Fitting a minibinder to dihydrofolate reductase

How do you fill a cleft that is partly oily and partly charged? Burying a nonpolar surface is usually favorable, but a polar group that gives up its water needs a new partner. That is the problem posed by our target, dihydrofolate reductase from Micrococcales, and we approach it with an 86-residue minibinder. Every structure and every change in binding here is computed by a model, and none is measured.

Here is the target: MQRGFEQRLTLVAAMGTNRVIGADGDMPWHLSDDLKRFKALTTGGTMIMGRGTWDSIGRALPGRTTVVVTRDRTWSAPGAVVAHSLAEALAGAPDGELFVVGGGEIYAQTIDLADRLELTLVDQAPEGETVFPEVDPARWHETAREQRDGFAWVTYERS

And here is the starting binder: SLFEYYARQAKKPGFDFEDVIEYFEEKGLTKDDDNNFFYKDDDGDEYIFILNKDDGTITIIDPNGKVTTVPIIFVYLFDFEDLIKL

A model of the two together, with the target as the first chain:
Amino acid sequence: MQRGFEQRLTLVAAMGTNRVIGADGDMPWHLSDDLKRFKALTTGGTMIMGRGTWDSIGRALPGRTTVVVTRDRTWSAPGAVVAHSLAEALAGAPDGELFVVGGGEIYAQTIDLADRLELTLVDQAPEGETVFPEVDPARWHETAREQRDGFAWVTYERS
Amino acid sequence: SLFEYYARQAKKPGFDFEDVIEYFEEKGLTKDDDNNFFYKDDDGDEYIFILNKDDGTITIIDPNGKVTTVPIIFVYLFDFEDLIKL
């Protein structure tokens, strides 16, 4: 599946060794570095997220366009561009870099459309029900890895 | 979600508040003995930042007395100039 030349879709996620995203695990005390990287990666682009992810931030982040995907046609928030489907979100997004930042349902719906994965792989196996989609080695290849104490930043590109 | 996970980690014991303090000092804030940080911008407007270590939040009091409390992770997600506009 293809998007136009002028958009690139990247999934940005942090997960444990068991692919659990979100709530129940401990992360090493390099959290500030991951947040700084996230800001550097996403600034100037468009973030695409589900309603649960929006609710966890509570505000639009400066320097980024924020698209919130929700089926609730009555929902709005200052600083959020509302889309009522993923197709609507993608069709309405500007040219340039698009970043999917969660949650799990949005990752699952977008991984087959994506050009790139920017993953923080944490050396823990936290408890949790929500997992990042399987990264199929037939479809994705690792192009960069930056190892840190207790986690790594890994880039995958579509094969 | 990614941000819910980040915010929860910031509330745990051992979060590196010294990194935040260093950042504030680099931006020219001066602190008192009670975790209050004082910033005066180029126009002479004064801001107070309160570091709420037990909650993993910061409170920002702008020159008009508007009080805003946000998760500490916003220190890393905003440029300082945007942070003072909350």

The binder's first helix lies in the cleft, with its L2 and F3 against target F38 and its Y6 hydrogen-bonded to target D34. Its third helix covers the target's L35, I57 and L61. We compare each candidate with the best design so far, which we call the reference.

1. The predicted effect of Y to E at position 76 is that binding gets weaker. In the third helix, the tyrosine rests against the target's S32, L35 and K36. Glutamate keeps those neighbors and adds a hydrogen bond to S32, but that presumably cannot repay the loss of a broad ring beside a leucine. We keep the starting design.

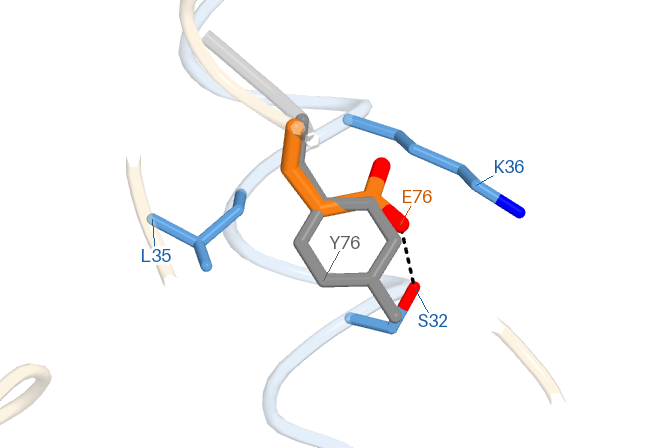
Y to E at position 76, with the old side chain gray, the new one orange, and target S32, L35 and K36 blue. The close-ups each come from a single predicted structure, whose polar contacts are dashed; the description keeps to bonds found in a majority of the models.

2. The variant with F to E at position 3 is expected to bind far less avidly than the reference. This first-helix phenylalanine sits among the target's F38, T53, I57, L61 and V101. With glutamate, the model cannot place the binder reliably, so we have no new contacts to read. The probable trouble is burying a charge in such an oily hollow, and the reference stands.

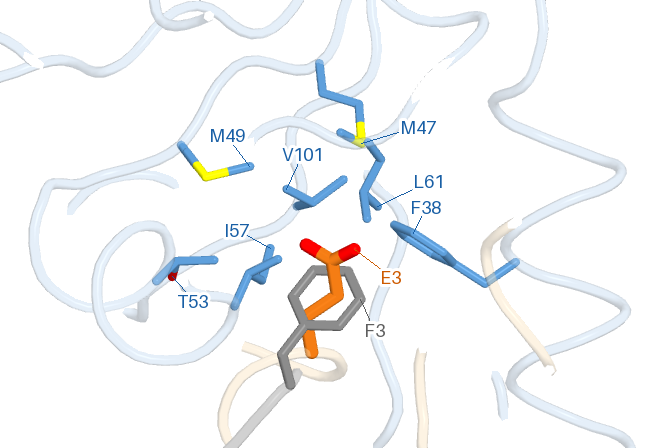
F to E at position 3, among target F38, T53, I57, L61 and V101.

3. The variant with F to M at position 78 is predicted to bind the target better. In the loop after the third helix, phenylalanine touches target L61 and P62. Methionine touches only P62, while the binder's F74 picks up L61. Perhaps the flexible chain lets that nearby ring settle in. This candidate becomes the reference.

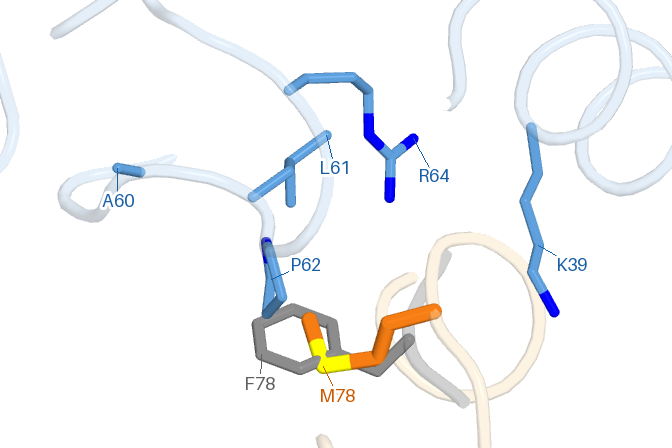
F to M at position 78, near target L61, P62 and R64.

4. In this model, E to R at position 4, K to E at position 12 and L to Y at position 77 appear to leave the binder far worse at binding. Position 4 only grazes target S56 either way. The loop lysine's salt bridge to target D24 and hydrogen bond to G25 give way to a glutamate near the like-charged target D26. In the third helix, tyrosine loses the leucine's contact with target F38. Repulsion and poorer fit could both contribute, and we keep none of these mutations.

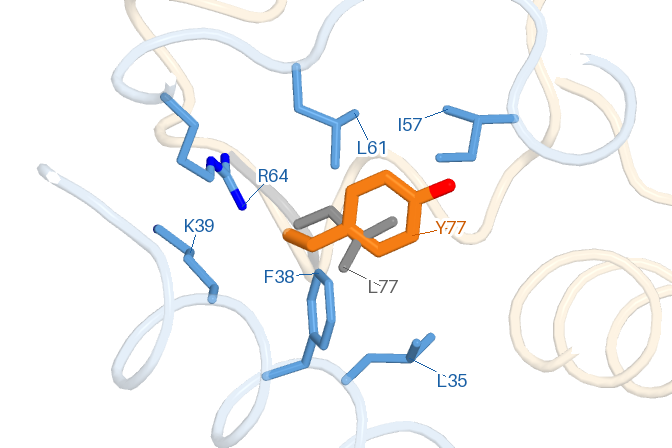
L to Y at position 77, beside target L35, F38, L61 and R64.

5. The expected effect of L to M at position 2 is that binding gets neither stronger nor weaker. At the start of the first helix, leucine meets the target's A13, A14 and F38, and methionine retains A13 and F38. One nonpolar chain seems to stand in for the other in this setting. The reference keeps its leucine.

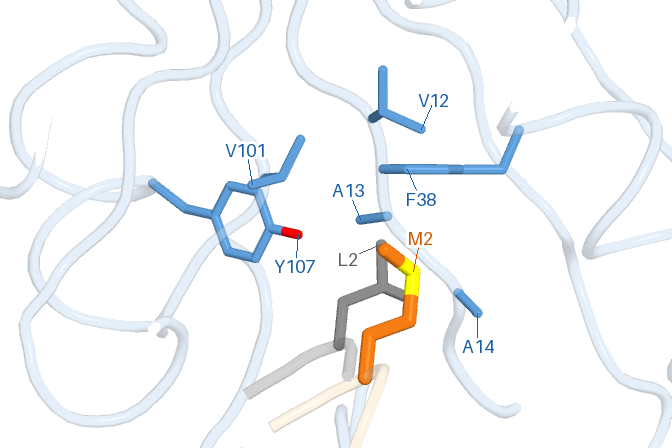
L to M at position 2, near target A13, A14 and F38.

6. The variant with L to Y at position 2 is predicted to bind about as well as the reference. Tyrosine keeps the leucine's contacts and hydrogen-bonds to target D34, while its backbone bonds to that of target V101. However, binder F3 loses target V101, and binder Y5 loses target G22. The gains and losses may cancel, and the reference is unchanged.

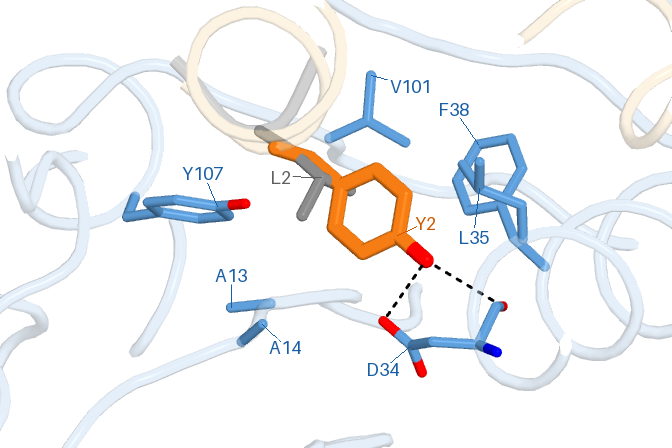
L to Y at position 2, with target A13, A14, D34, F38 and V101.

7. The variant with L to I at position 51 is expected to bind about as well as the reference. This position lies in the binder's third strand, where neither side chain makes lasting contact with the target. Binder L2 gains a contact with target V12, to no evident benefit, and the mutation is not carried forward.

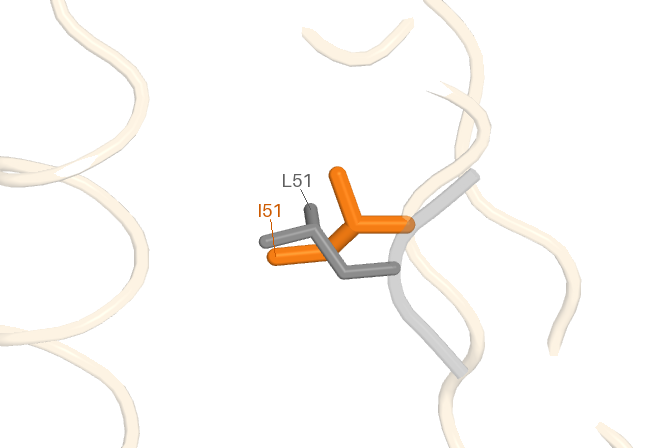
L to I at position 51, with no target residue near enough to draw.

8. In this model, F to I at position 3, A to Q at position 7 and Y to F at position 76 appear to leave the binder better at binding. Isoleucine keeps only target F38 and T53 from the ring's contacts, but binder S1 gains a hydrogen bond to T53, and binder L2 gains a backbone bond to target V101. The smaller side chain may let the helix tip seat more closely. Further along that helix, glutamine hydrogen-bonds to the side chain and backbone of target S56, where alanine had no steady partner. Position 76 keeps its neighbors without its hydroxyl. We cannot divide the credit, and all three mutations enter the new reference.

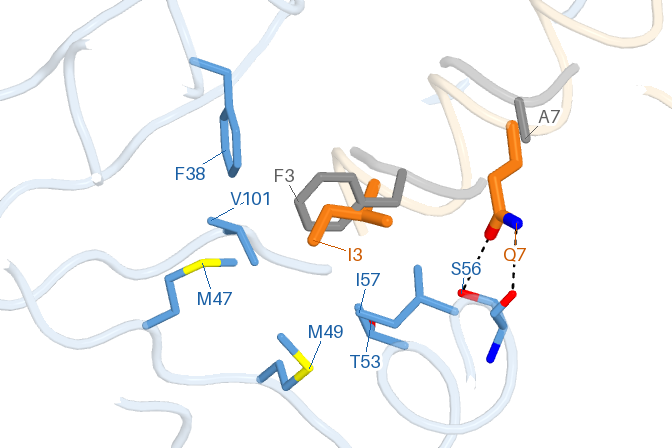
F to I at position 3 and A to Q at position 7, with target F38, T53, S56 and V101.

9. The effect of S to Q at position 1, Q to R at position 9 and L to I at position 86 is that predicted binding gets weaker. The terminal glutamine reaches the backbones of target I21, G104 and V101, while binder L2 loses its hold on V101. Position 9 moves its hydrogen bond from target A23 to M27, and at the far end of the chain, isoleucine adds a backbone bond to target R59. The new bonds may not compensate for disturbing the helix tip. We stay with the reference.

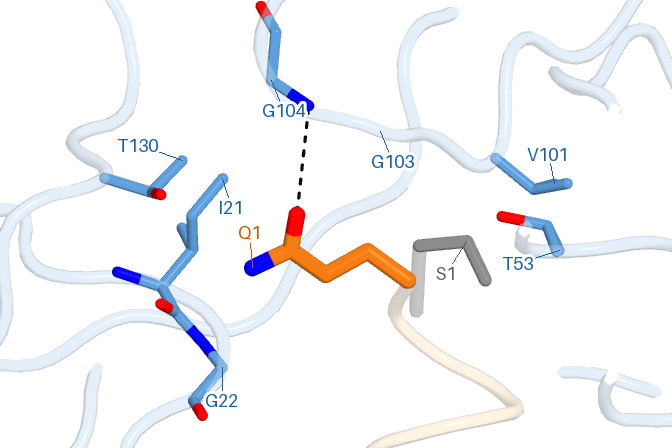
S to Q at position 1, near target I21, G22, T53, V101 and G104.

10. The variant with I to F at position 3, V to I at position 70 and F to E at position 74 is predicted to bind less avidly than the reference. The restored ring regains its broad contacts, but binder L2 loses target V12 and A13. Strand position 70 touches target R59 either way. In the third helix, glutamate forms a salt bridge with R59 but gives up target I57 and L61. Lost nonpolar contact in either helix could be responsible, and we set this candidate aside.

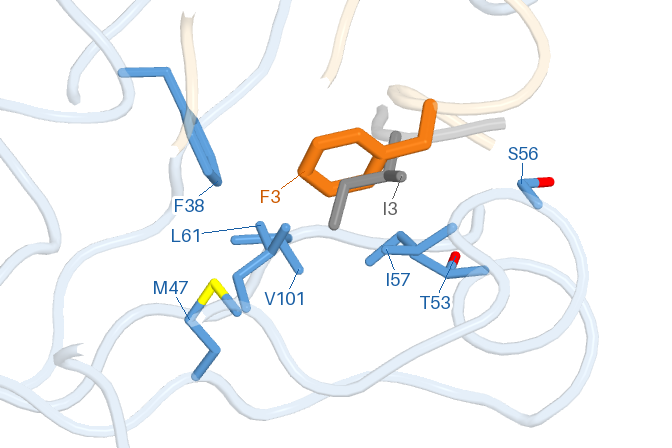
I to F at position 3, among target F38, T53, I57, L61 and V101.

11. The variant with E to D at position 4 is predicted to bind about as well as the reference. In the first helix, glutamate leans on target T53, whereas the shorter aspartate hydrogen-bonds to T53 and S56. Those bonds may simply replace ones made with water. We retain the glutamate.

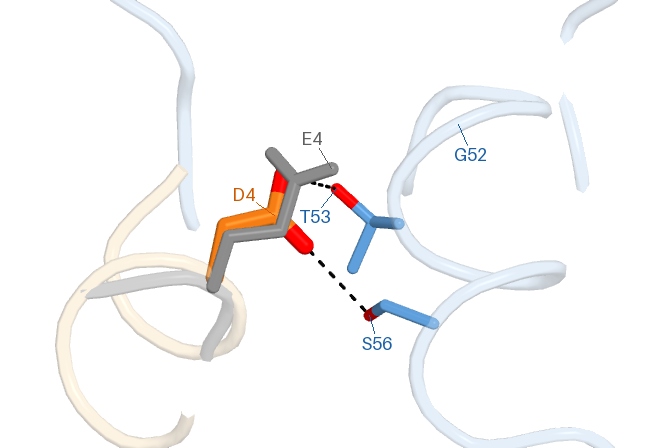
E to D at position 4, beside target G52, T53 and S56.

12. In this model, L to M at position 2 now appears to leave the binder worse at binding. Methionine keeps the backbone bond to target V101 and reaches target A14, but lacks the leucine's snug contact with V101. Binder R8 also loses its hydrogen bond to target G22. The same mutation was neutral in candidate 5, so the helix may have become more sensitive to shape in its present setting. Leucine stays.

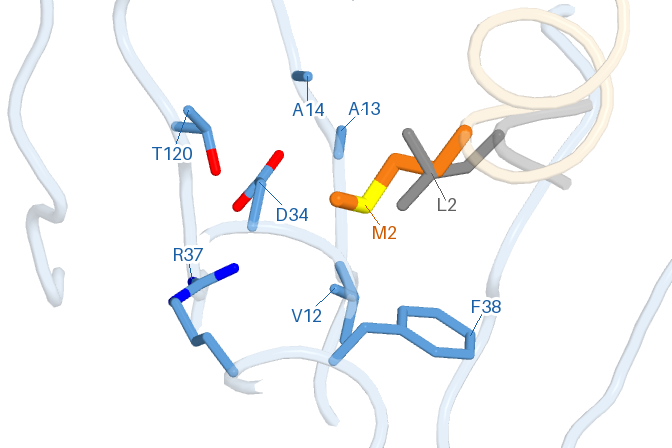
L to M at position 2, with target V12, A13, A14 and F38.

13. The predicted effect of L to R at position 77 is that binding gets much weaker. Leucine nestles among the target's L35, F38 and L61, with its backbone bonded to target R64. The arginine variant yields no trustworthy arrangement of the complex. We can only infer that a long, positive side chain suits neither this oily patch nor the nearby target K39. The reference holds.

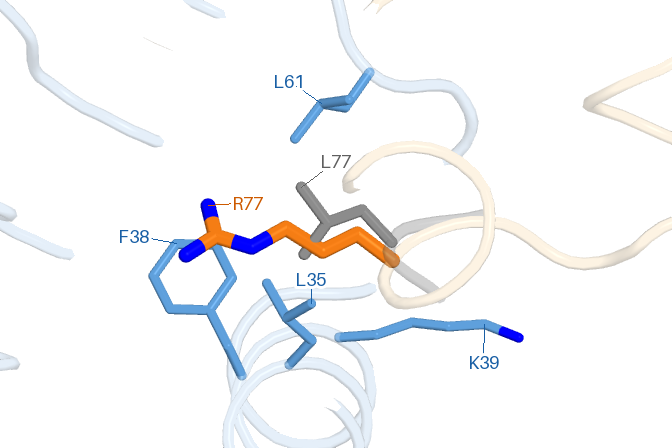
L to R at position 77, laid onto the earlier design's pose, with target L35, F38, K39 and L61.

14. The variant with E to R at position 4, Y to H at position 5 and K to I at position 12 is expected to bind less avidly than the reference. Position 4 shifts from target T53 to G52 and S56. Histidine keeps target W29 but exchanges G22 and A23 for M27. Isoleucine touches target D26 and loses the lysine's hydrogen bond to the backbone of D24. Binder Q7 and R8 also lose hydrogen bonds, suggesting a loosened polar network that we cannot blame on any single mutation. None is kept.

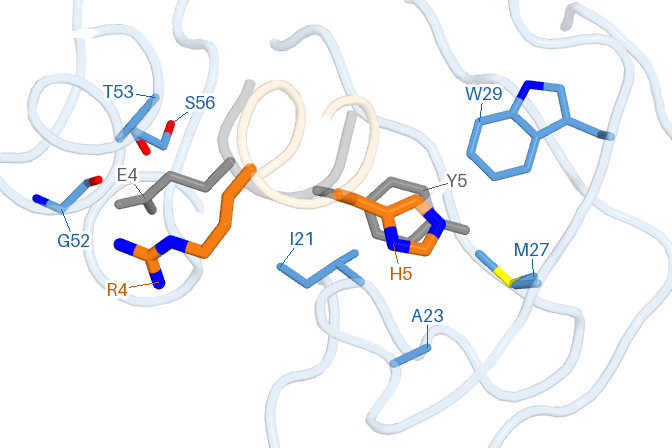
Y to H at position 5 and E to R at position 4, with target A23, M27, W29, G52, T53 and S56.

15. The variant with I to W at position 73 is predicted to bind the target worse. This third-helix isoleucine touches target L35, whereas tryptophan meets target I57 instead. Meanwhile, binder L2 loses target V101, backbone bond included, and binder Y6 loses target F38. The bulky ring plausibly nudges the first helix out of place, so we keep isoleucine.

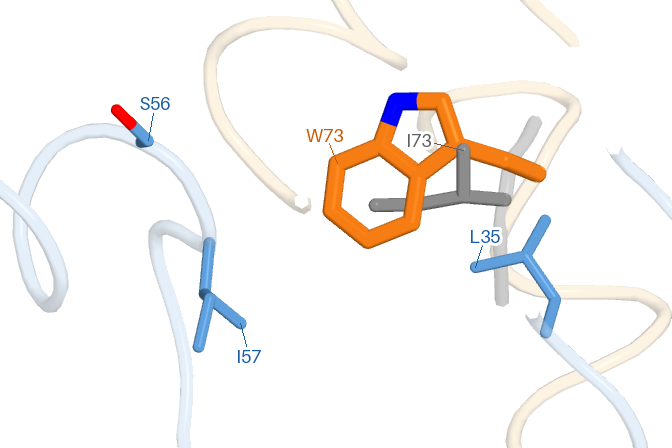
I to W at position 73, near target L35, S56 and I57.

16. In this model, I to Y at position 3 appears to leave the binder worse at binding. Tyrosine adds target I57 and L61 to the isoleucine's contacts, yet binder S1 loses its hydrogen bond to target T53, and binder L2 loses its backbone bond to target V101. A larger side chain here seems to gain contact at its neighbors' expense. The reference is unchanged.

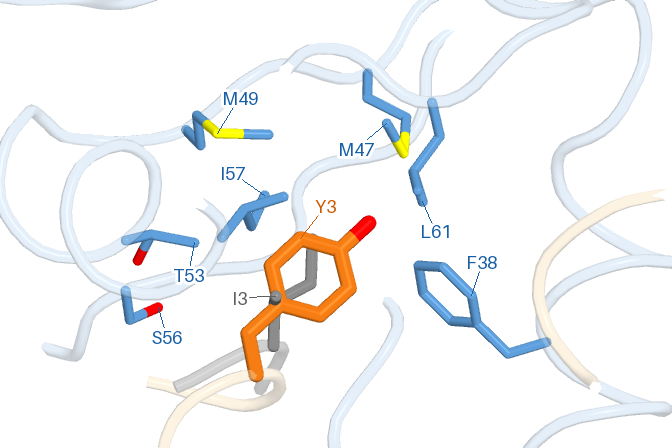
I to Y at position 3, among target F38, T53, I57 and L61.

The best design overall is candidate 8, which carries F to I at position 3, A to Q at position 7 and Y to F at position 76, along with the earlier F to M at position 78. It is predicted to bind far better than the starting design, and its interface is modelled with confidence.

Here is its sequence: SLIEYYQRQAKKPGFDFEDVIEYFEEKGLTKDDDNNFFYKDDDGDEYIFILNKDDGTITIIDPNGKVTTVPIIFVFLMDFEDLIKL

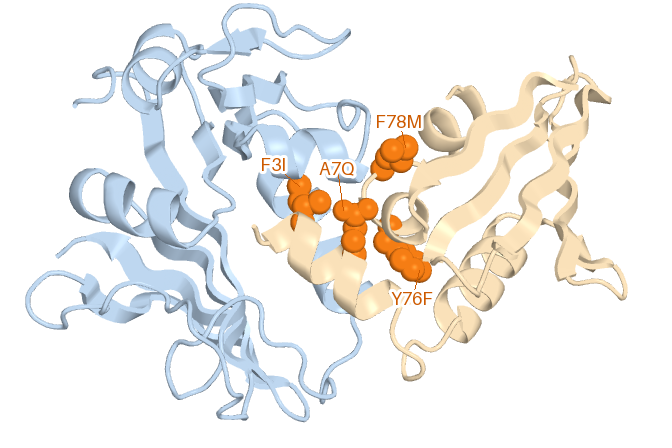
The whole final complex, with the target pale blue, the binder pale orange, and side chains that differ from the start as orange spheres.

So what does this target want? The predictions favor medium-sized nonpolar side chains at binder positions 2, 3 and 77, gathered around target F38, with the backbone of position 2 able to bond to target V101. Around that core, they favor a binder with a compact I73, rings at 74 and 76, and a flexible M78. The best design also pairs its polar groups, with binder Y6 meeting target D34, binder Q7 meeting target S56, and binder R8 and K12 meeting target D24, although none of these pairings is tested alone.

The predictions argue most strongly against glutamate at position 3 and arginine at 77, both charges in oily surroundings. They also disfavor glutamate at 76, tyrosine at 3 and tryptophan at 73. An extra hydrogen bond or a larger contact surface is no guarantee of better predicted binding, so always check what the neighboring residues give up for it.